Substitutions in a minibinder against a PemK/MazF family toxin

A tryptophan on a β-strand was the most distinctive residue of the site, lying among nonpolar side chains with charged residues around the rim. It belonged to the target, a type II toxin-antitoxin system PemK/MazF family toxin from Alphaproteobacteria. The binder was a helical protein of 70 residues. All structures and binding effects described here were computed, not measured.

Target sequence: MKAYDVIAAQWDVVVLPFPYADRLAEKRRPALVVSNDAFHRATGLTWVVMITSTSQQWPGDTEITDHAACGLPVPSRIRAAKIAVIEASRIIRVAGRLGRDEIVGVRESLATILAADEPTD

Starting binder sequence: RPLTREEIRRAFRASPQIQEALRELRRFVRNGPTEEERQQFLERLQSFSNRDLALFLEAWDLDQKGEFSF

Predicted structure:
Amino acid sequence: MKAYDVIAAQWDVVVLPFPYADRLAEKRRPALVVSNDAFHRATGLTWVVMITSTSQQWPGDTEITDHAACGLPVPSRIRAAKIAVIEASRIIRVAGRLGRDEIVGVRESLATILAADEPTD
Amino acid sequence: RPLTREEIRRAFRASPQIQEALRELRRFVRNGPTEEERQQFLERLQSFSNRDLALFLEAWDLDQKGEFSF
């Protein structure tokens, strides 16, 4: 019970049931794993951020340069503002893996989201 | 703009819920959770706002690098 199998690595694009909190969810959506292997092994949980293909852009979105290389069927964006924690066992499949430039963008977006919501104190 | 390490620490010090979550995660890394503890931890994290989850993620990243103290 001290360790769990790592189903998906940090920066993998995965397919999950949506909405994430609904155990009866039938829709499937892509998401990006942002937690590291140590977290996965310790808890059996994974942190994900939303991947969306909608036209509306939010602050902190990162464009996916080559969606096909990530296993996605359409042009898509990583929406770091939409973060969730789920059971790793809910991952349906690993669709692909994010490229280095997109990883840098996501990390900057996560740090920037914190700044956008904080007073200067 | 990304927060500096010090800005992350300041936000963390103002966030008792996130402090407790990090202490618990450190314990789980050392001693593994029971199933009840794991479910309670999941429920706790699911109650966090998106901002609080992002802050916890950043704090965990710094902690793993040895760059974080309470």

In the starting model, binder helix 3 lay across target F39, T43, V85 and E87, while helix 4 covered the tryptophan, W47, along with target I83 and L114. Each design below carried substitutions in the binder and was compared with the baseline, the best design up to that point.

1. L42F/F56R altered two nonpolar contacts. Binder L42 had rested against target L45, V85 and E87, and binder F56 against target W47. The design ranked far lower and had no reliable pose. A rigid ring may have crowded position 42, or arginine may have been a poor cover for the tryptophan; the two effects could not be separated.

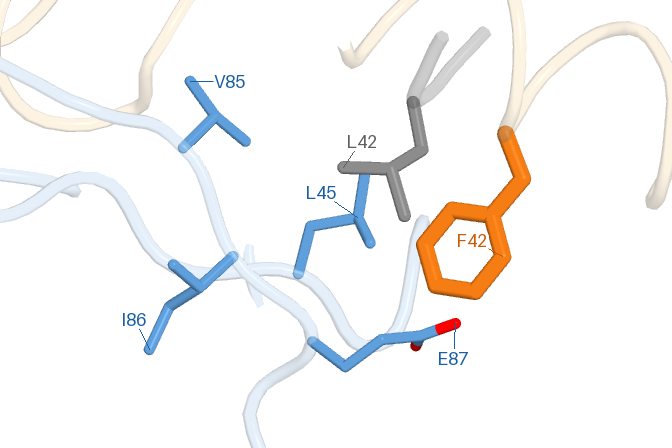
L42F, superimposed on the baseline pose near target L45, V85, I86 and E87, with the old side chain gray, the new one orange and target residues blue. Only one of the repeated predictions is pictured each time, with dashes for its possible hydrogen bonds; only those that persist from model to model count as bonds in the text.

2. L42M/N50L replaced the same leucine and binder N50, which had touched target I83 and hydrogen-bonded to the backbone of target A81. Predicted binding was about the same. M42 kept target L45 and E87 but lost V85, while L50 gave up the hydrogen bond and packed against target A81, I83 and I113. Gains and losses may have balanced.

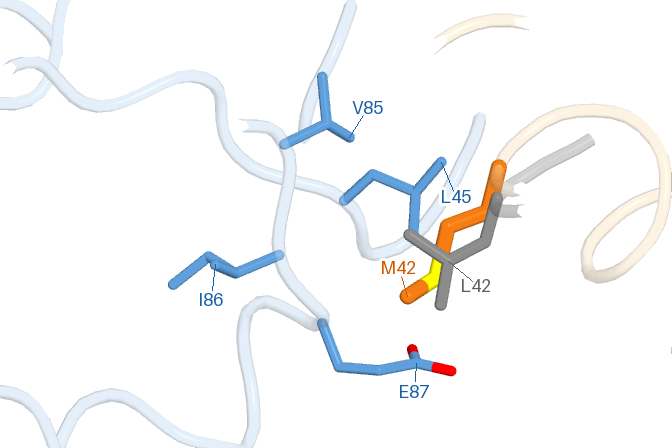
L42M beside target L45, V85, I86 and E87.

3. In R1E/A11R/E58N, binder R1 had only grazed target A111, T112 and A115, and binder A11 had grazed target E118, whereas E58 had packed against target L114. The substitutions were predicted to be tolerated. E1 remained peripheral, R11 hydrogen-bonded to the backbone of target L114, and N58 only brushed target L110 and L114. The new bond perhaps offset the looser packing.

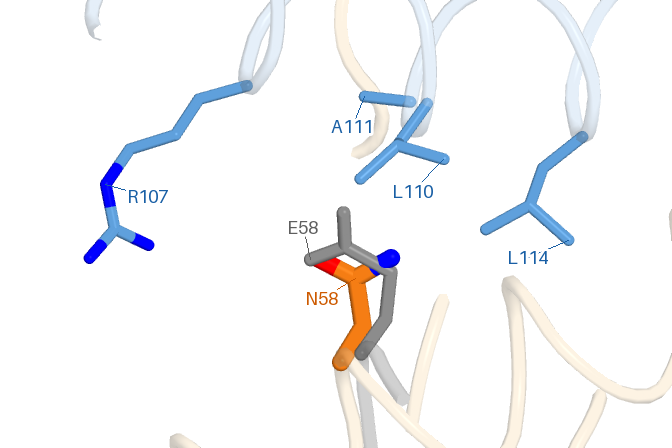
E58N with target R107, L110, A111 and L114.

4. L57F/D61W put aromatic rings in place of binder L57, which had contacted target V34 and W47, and D61, which had formed a salt bridge with target R107. The ranking hardly moved. F57 retained the leucine's partners and added target S35, while W61 made only glancing contacts. This suggested that position 57 had room for a ring and that the salt bridge was dispensable in this setting.

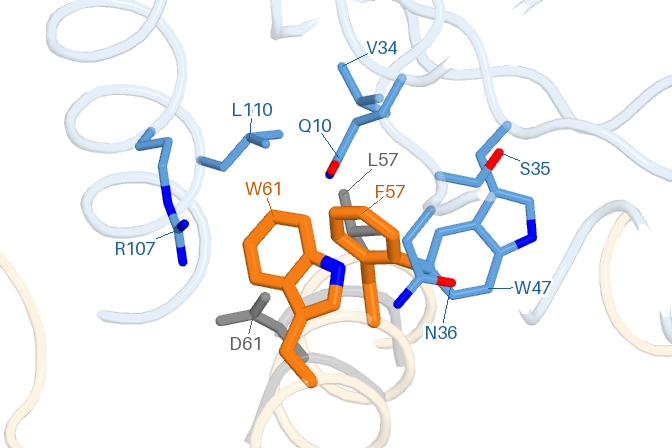
L57F/D61W among target Q10, V34, S35, N36, W47 and R107.

5. L55V/L57R changed binder L55, a neighbor of target L114, together with the leucine against target V34 and W47. Predicted binding was much weaker. V55 still touched target L114, and R57 reached target V34, W47 and L110, but the salt bridge from binder D61 to target R107 disappeared. A positive charge on a nonpolar patch was a plausible cause, although valine, which favors helices less than leucine does, may have contributed.

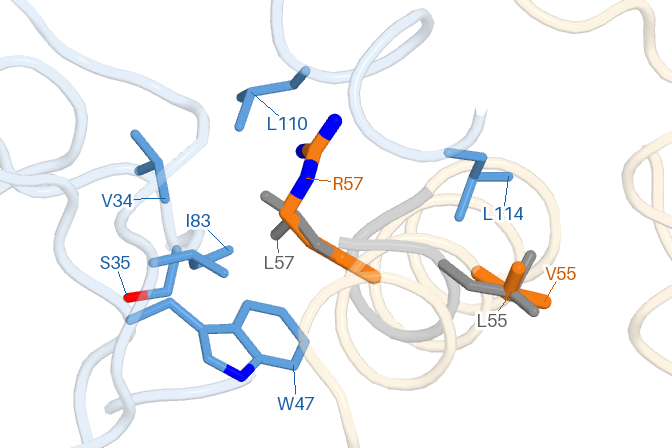
L55V/L57R with target V34, W47, L110 and L114.

6. F41V/L55V/E58Q involved binder F41, which had lain against target F39 and T43, and L55 and E58, both against target L114. The combination was predicted to be severely damaging, and no dependable pose emerged. The smaller, β-branched valines may have loosened packing in both helices, but no single substitution could be blamed.

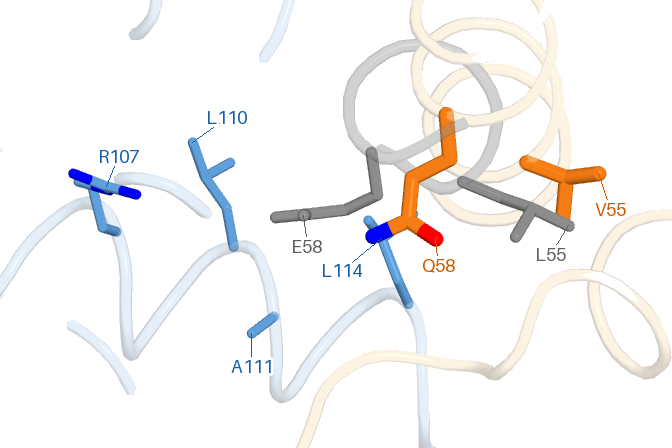
L55V/E58Q near target R107, L110, A111 and L114.

7. V29W/F56W enlarged binder V29, which had scarcely reached target A42, and F56, a partner of target W47. This design ranked far below the baseline, with its placement on the target uncertain. Position 56 remained aromatic, so excess bulk there or at position 29 was a reasonable explanation.

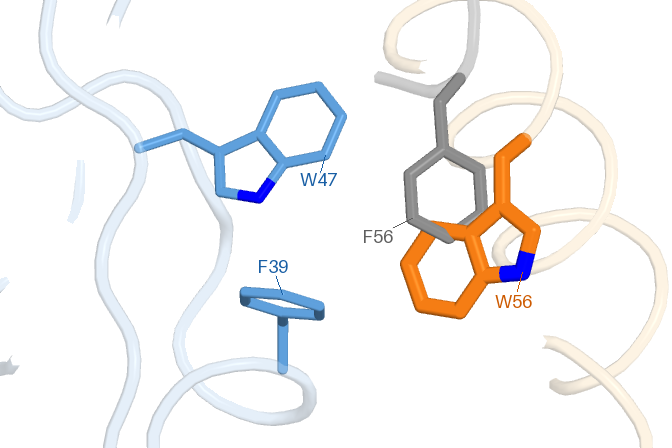
F56W beside target F39 and W47.

8. L25F/L55M exchanged the binder leucines that had met target F39 and L114, respectively. The pair was predicted to weaken binding greatly, and the complex could not be modelled with confidence. Both replacements were hydrophobic, which suggested that shape mattered at one or both positions, either at the interface or within the binder's own fold.

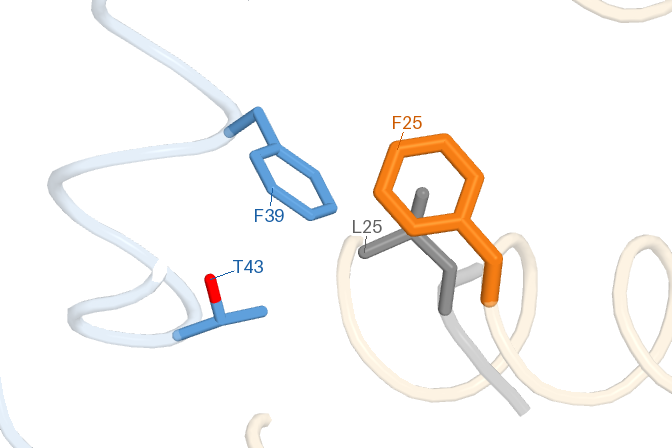
L25F next to target F39 and T43.

9. R1S/F41V/L55N combined a change at the loosely placed binder terminus with changes to F41, against target F39 and T43, and L55, against target L114. Predicted binding fell sharply, and no convincing pose was found. Since position 1 had already accepted glutamate, the loss of large nonpolar side chains at 41 and 55 was the likelier cause.

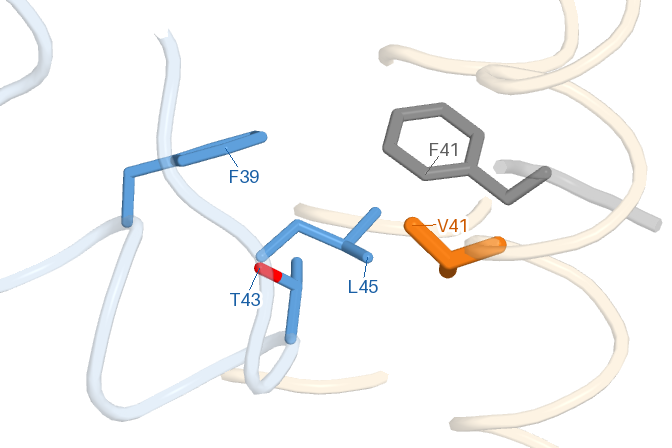
F41V with target F39, T43 and L45.

10. P33A/R38K/L42M replaced binder P33, marginally in contact with target Y4 and A42, along with R38 and L42. The arginine had packed against target Y4 and T43, hydrogen-bonded to the T43 backbone and formed a salt bridge with target E87, which L42 had also touched. The design ranked much lower. K38 kept only the packing on target T43, and binder Q39 and Q46 lost their hydrogen bonds to target E87 and the V85 backbone. M42 stayed against the target strand and had been tolerated in design 2. Lysine probably could not reproduce the bonding of arginine's broad guanidinium group, though an effect of P33A was not excluded.

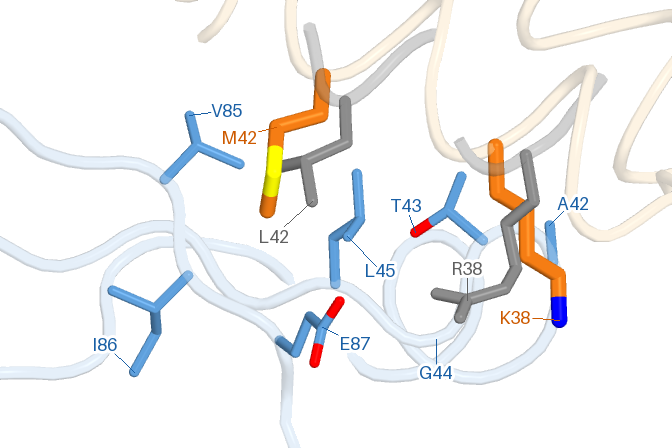
R38K/L42M with target T43, L45, V85, I86 and E87.

11. P2L/Q39R altered binder P2, which had rested on target E108, and Q39, which had hydrogen-bonded to target E87. Predicted binding was essentially unchanged. L2 touched target R107 as well as E108, while R39 found no lasting partner despite its charge complementing target E87. The glutamine's hydrogen bond thus appeared expendable, unless the added packing compensated for it.

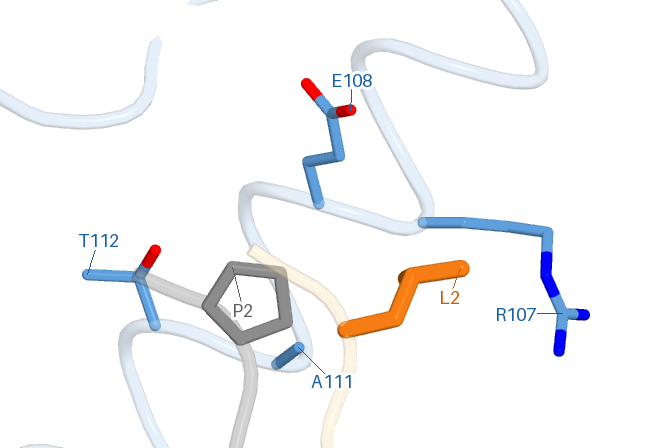
P2L near target R107, E108, A111 and T112.

12. P2R/L3P/S69P changed the proline on target E108, binder L3 on target L114 and A115, and binder S69, which had no stable target contact. The design ranked about level with the baseline. R2 formed a salt bridge with target E108, P3 packed against target A111 and L114, and P69 stayed free. An ion pair at an exposed edge competes with water, which may explain the lack of net gain.

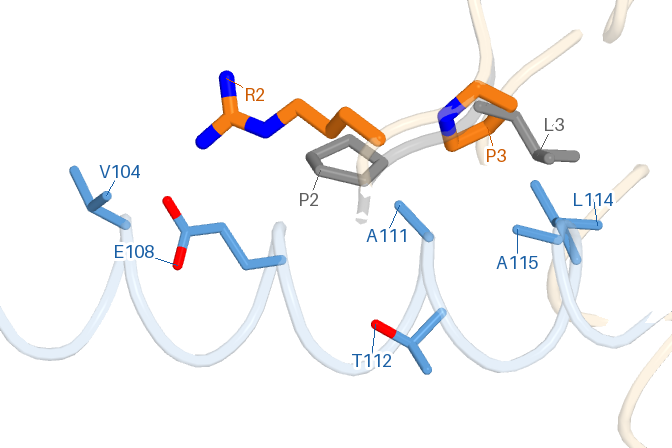
P2R/L3P with target E108, A111, L114 and A115.

13. F28V/R51L replaced binder F28, which had lightly touched target A42 and T43, and R51, which had packed along target L114, D117 and E118 and formed a salt bridge with E118. The variant was predicted to bind far more weakly and lacked a trustworthy pose. Leucine could not complement the acidic residues, and shrinking F28 may also have disturbed the binder's core.

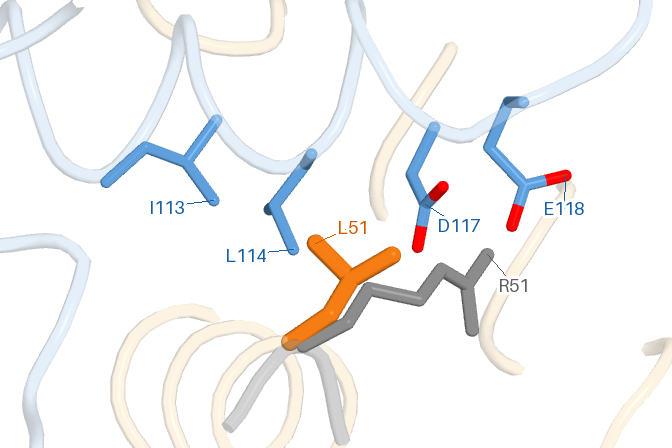
R51L, superimposed on the baseline pose, with target I113, L114, D117 and E118.

14. R10F/L25M/F41N changed binder R10, which had no persistent target contact, and L25 and F41, which had both leaned on target F39. A large drop in ranking followed, with no well-defined pose. Less complete nonpolar cover for target F39 was a possible reason, consistent with the earlier designs altered at 25 or 41, though each had carried other substitutions.

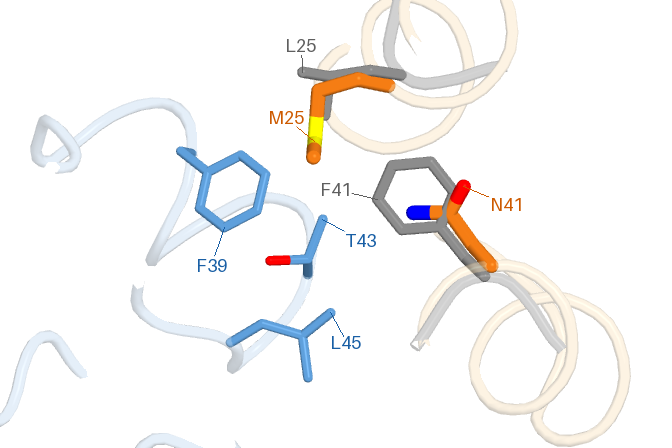
L25M/F41N, superimposed on the baseline pose, near target F39, T43 and L45.

15. R1V/L3M returned to the binder's N-terminal loop, where R1 had skimmed the target and L3 had contacted target L114 and A115. The pair was predicted to be neutral. M3 kept the same partners, and V1 only brushed target A115. As in designs 3 and 12, this loop seemed to accommodate varied side chains.

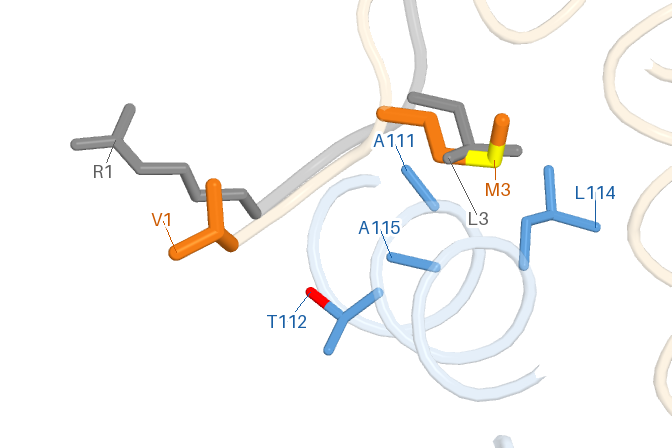
R1V/L3M beside target A111, T112, L114 and A115.

16. P2L/N50L/E58M replaced binder P2 on target E108, N50 at target A81 and I83, and E58 on target L114. The design ranked higher and became the baseline, carrying all three substitutions forward. L2 contacted target R107 and E108, L50 packed against target A81, I83 and I113, and M58 covered target A111 and L114. Binder L3 shifted from target A115 to A111. Broader nonpolar packing was the likely benefit. P2L and N50L had each appeared in neutral designs, which hinted at E58M or the combination, but neither explanation was tested separately.

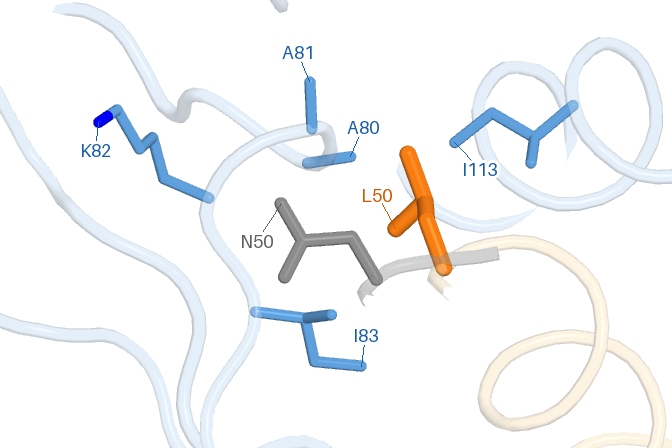
N50L with target A80, A81, K82, I83 and I113.

17. A14G/L53K changed binder A14, which had no steady contact with the target, and L53, which had packed against target I83 in the new baseline. The pair was predicted to strengthen binding, and both substitutions were kept. G14 remained out of contact, while K53 lay against target W47 and I83 and hydrogen-bonded to the I83 backbone. Binder Q46, A54 and F56 gained packing on target V85, I113 and F39, respectively, and binder F41 lost target F39. Lysine plausibly supplied both a hydrocarbon stem for packing and an amino group for the backbone, although A14G may have contributed indirectly.

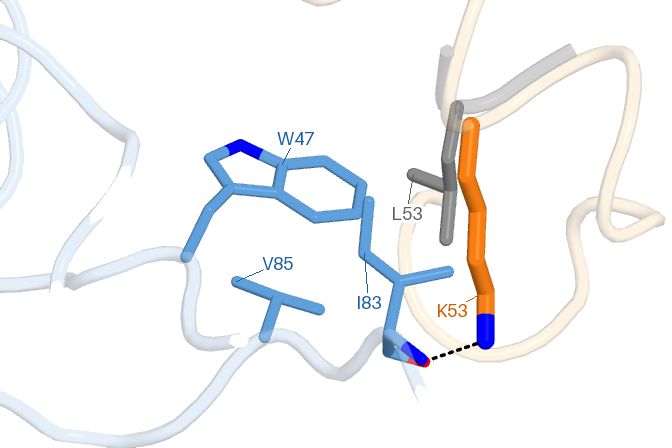
L53K with target W47, I83 and V85.

The best design overall was design 17, which carried P2L/A14G/N50L/L53K/E58M. It ranked far above the starting binder, and its interface was predicted with confidence.

Final binder sequence: RLLTREEIRRAFRGSPQIQEALRELRRFVRNGPTEEERQQFLERLQSFSLRDKALFLMAWDLDQKGEFSF

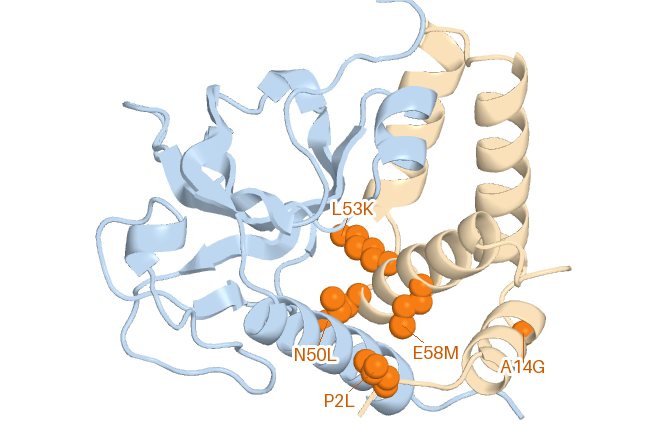
The final complex, with the target pale blue, the binder pale orange and side chains that differ from the start shown as orange spheres.

Taken together, the predictions favored close nonpolar cover of target F39, W47, I83, V85, I113 and L114. On the binder, this meant keeping leucine at 25, 45 and 55, phenylalanine at 41 and 56, leucine or methionine at 42, and leucine or phenylalanine at 57. The best design added leucine at 50 and methionine at 58, while the N-terminal loop was permissive.

The favored polar side chains combined packing with specific partners: binder R38 with target T43 and E87, binder K53 with the target I83 backbone, and binder R51 beside the acidic end of the site. The predictions argued against lysine at 38, leucine at 51, arginine at 56 or 57, added bulk at 42 or 56, and replacements at 25, 41 or 55. Because every design combined substitutions, these preferences remained inferences from groups of changes.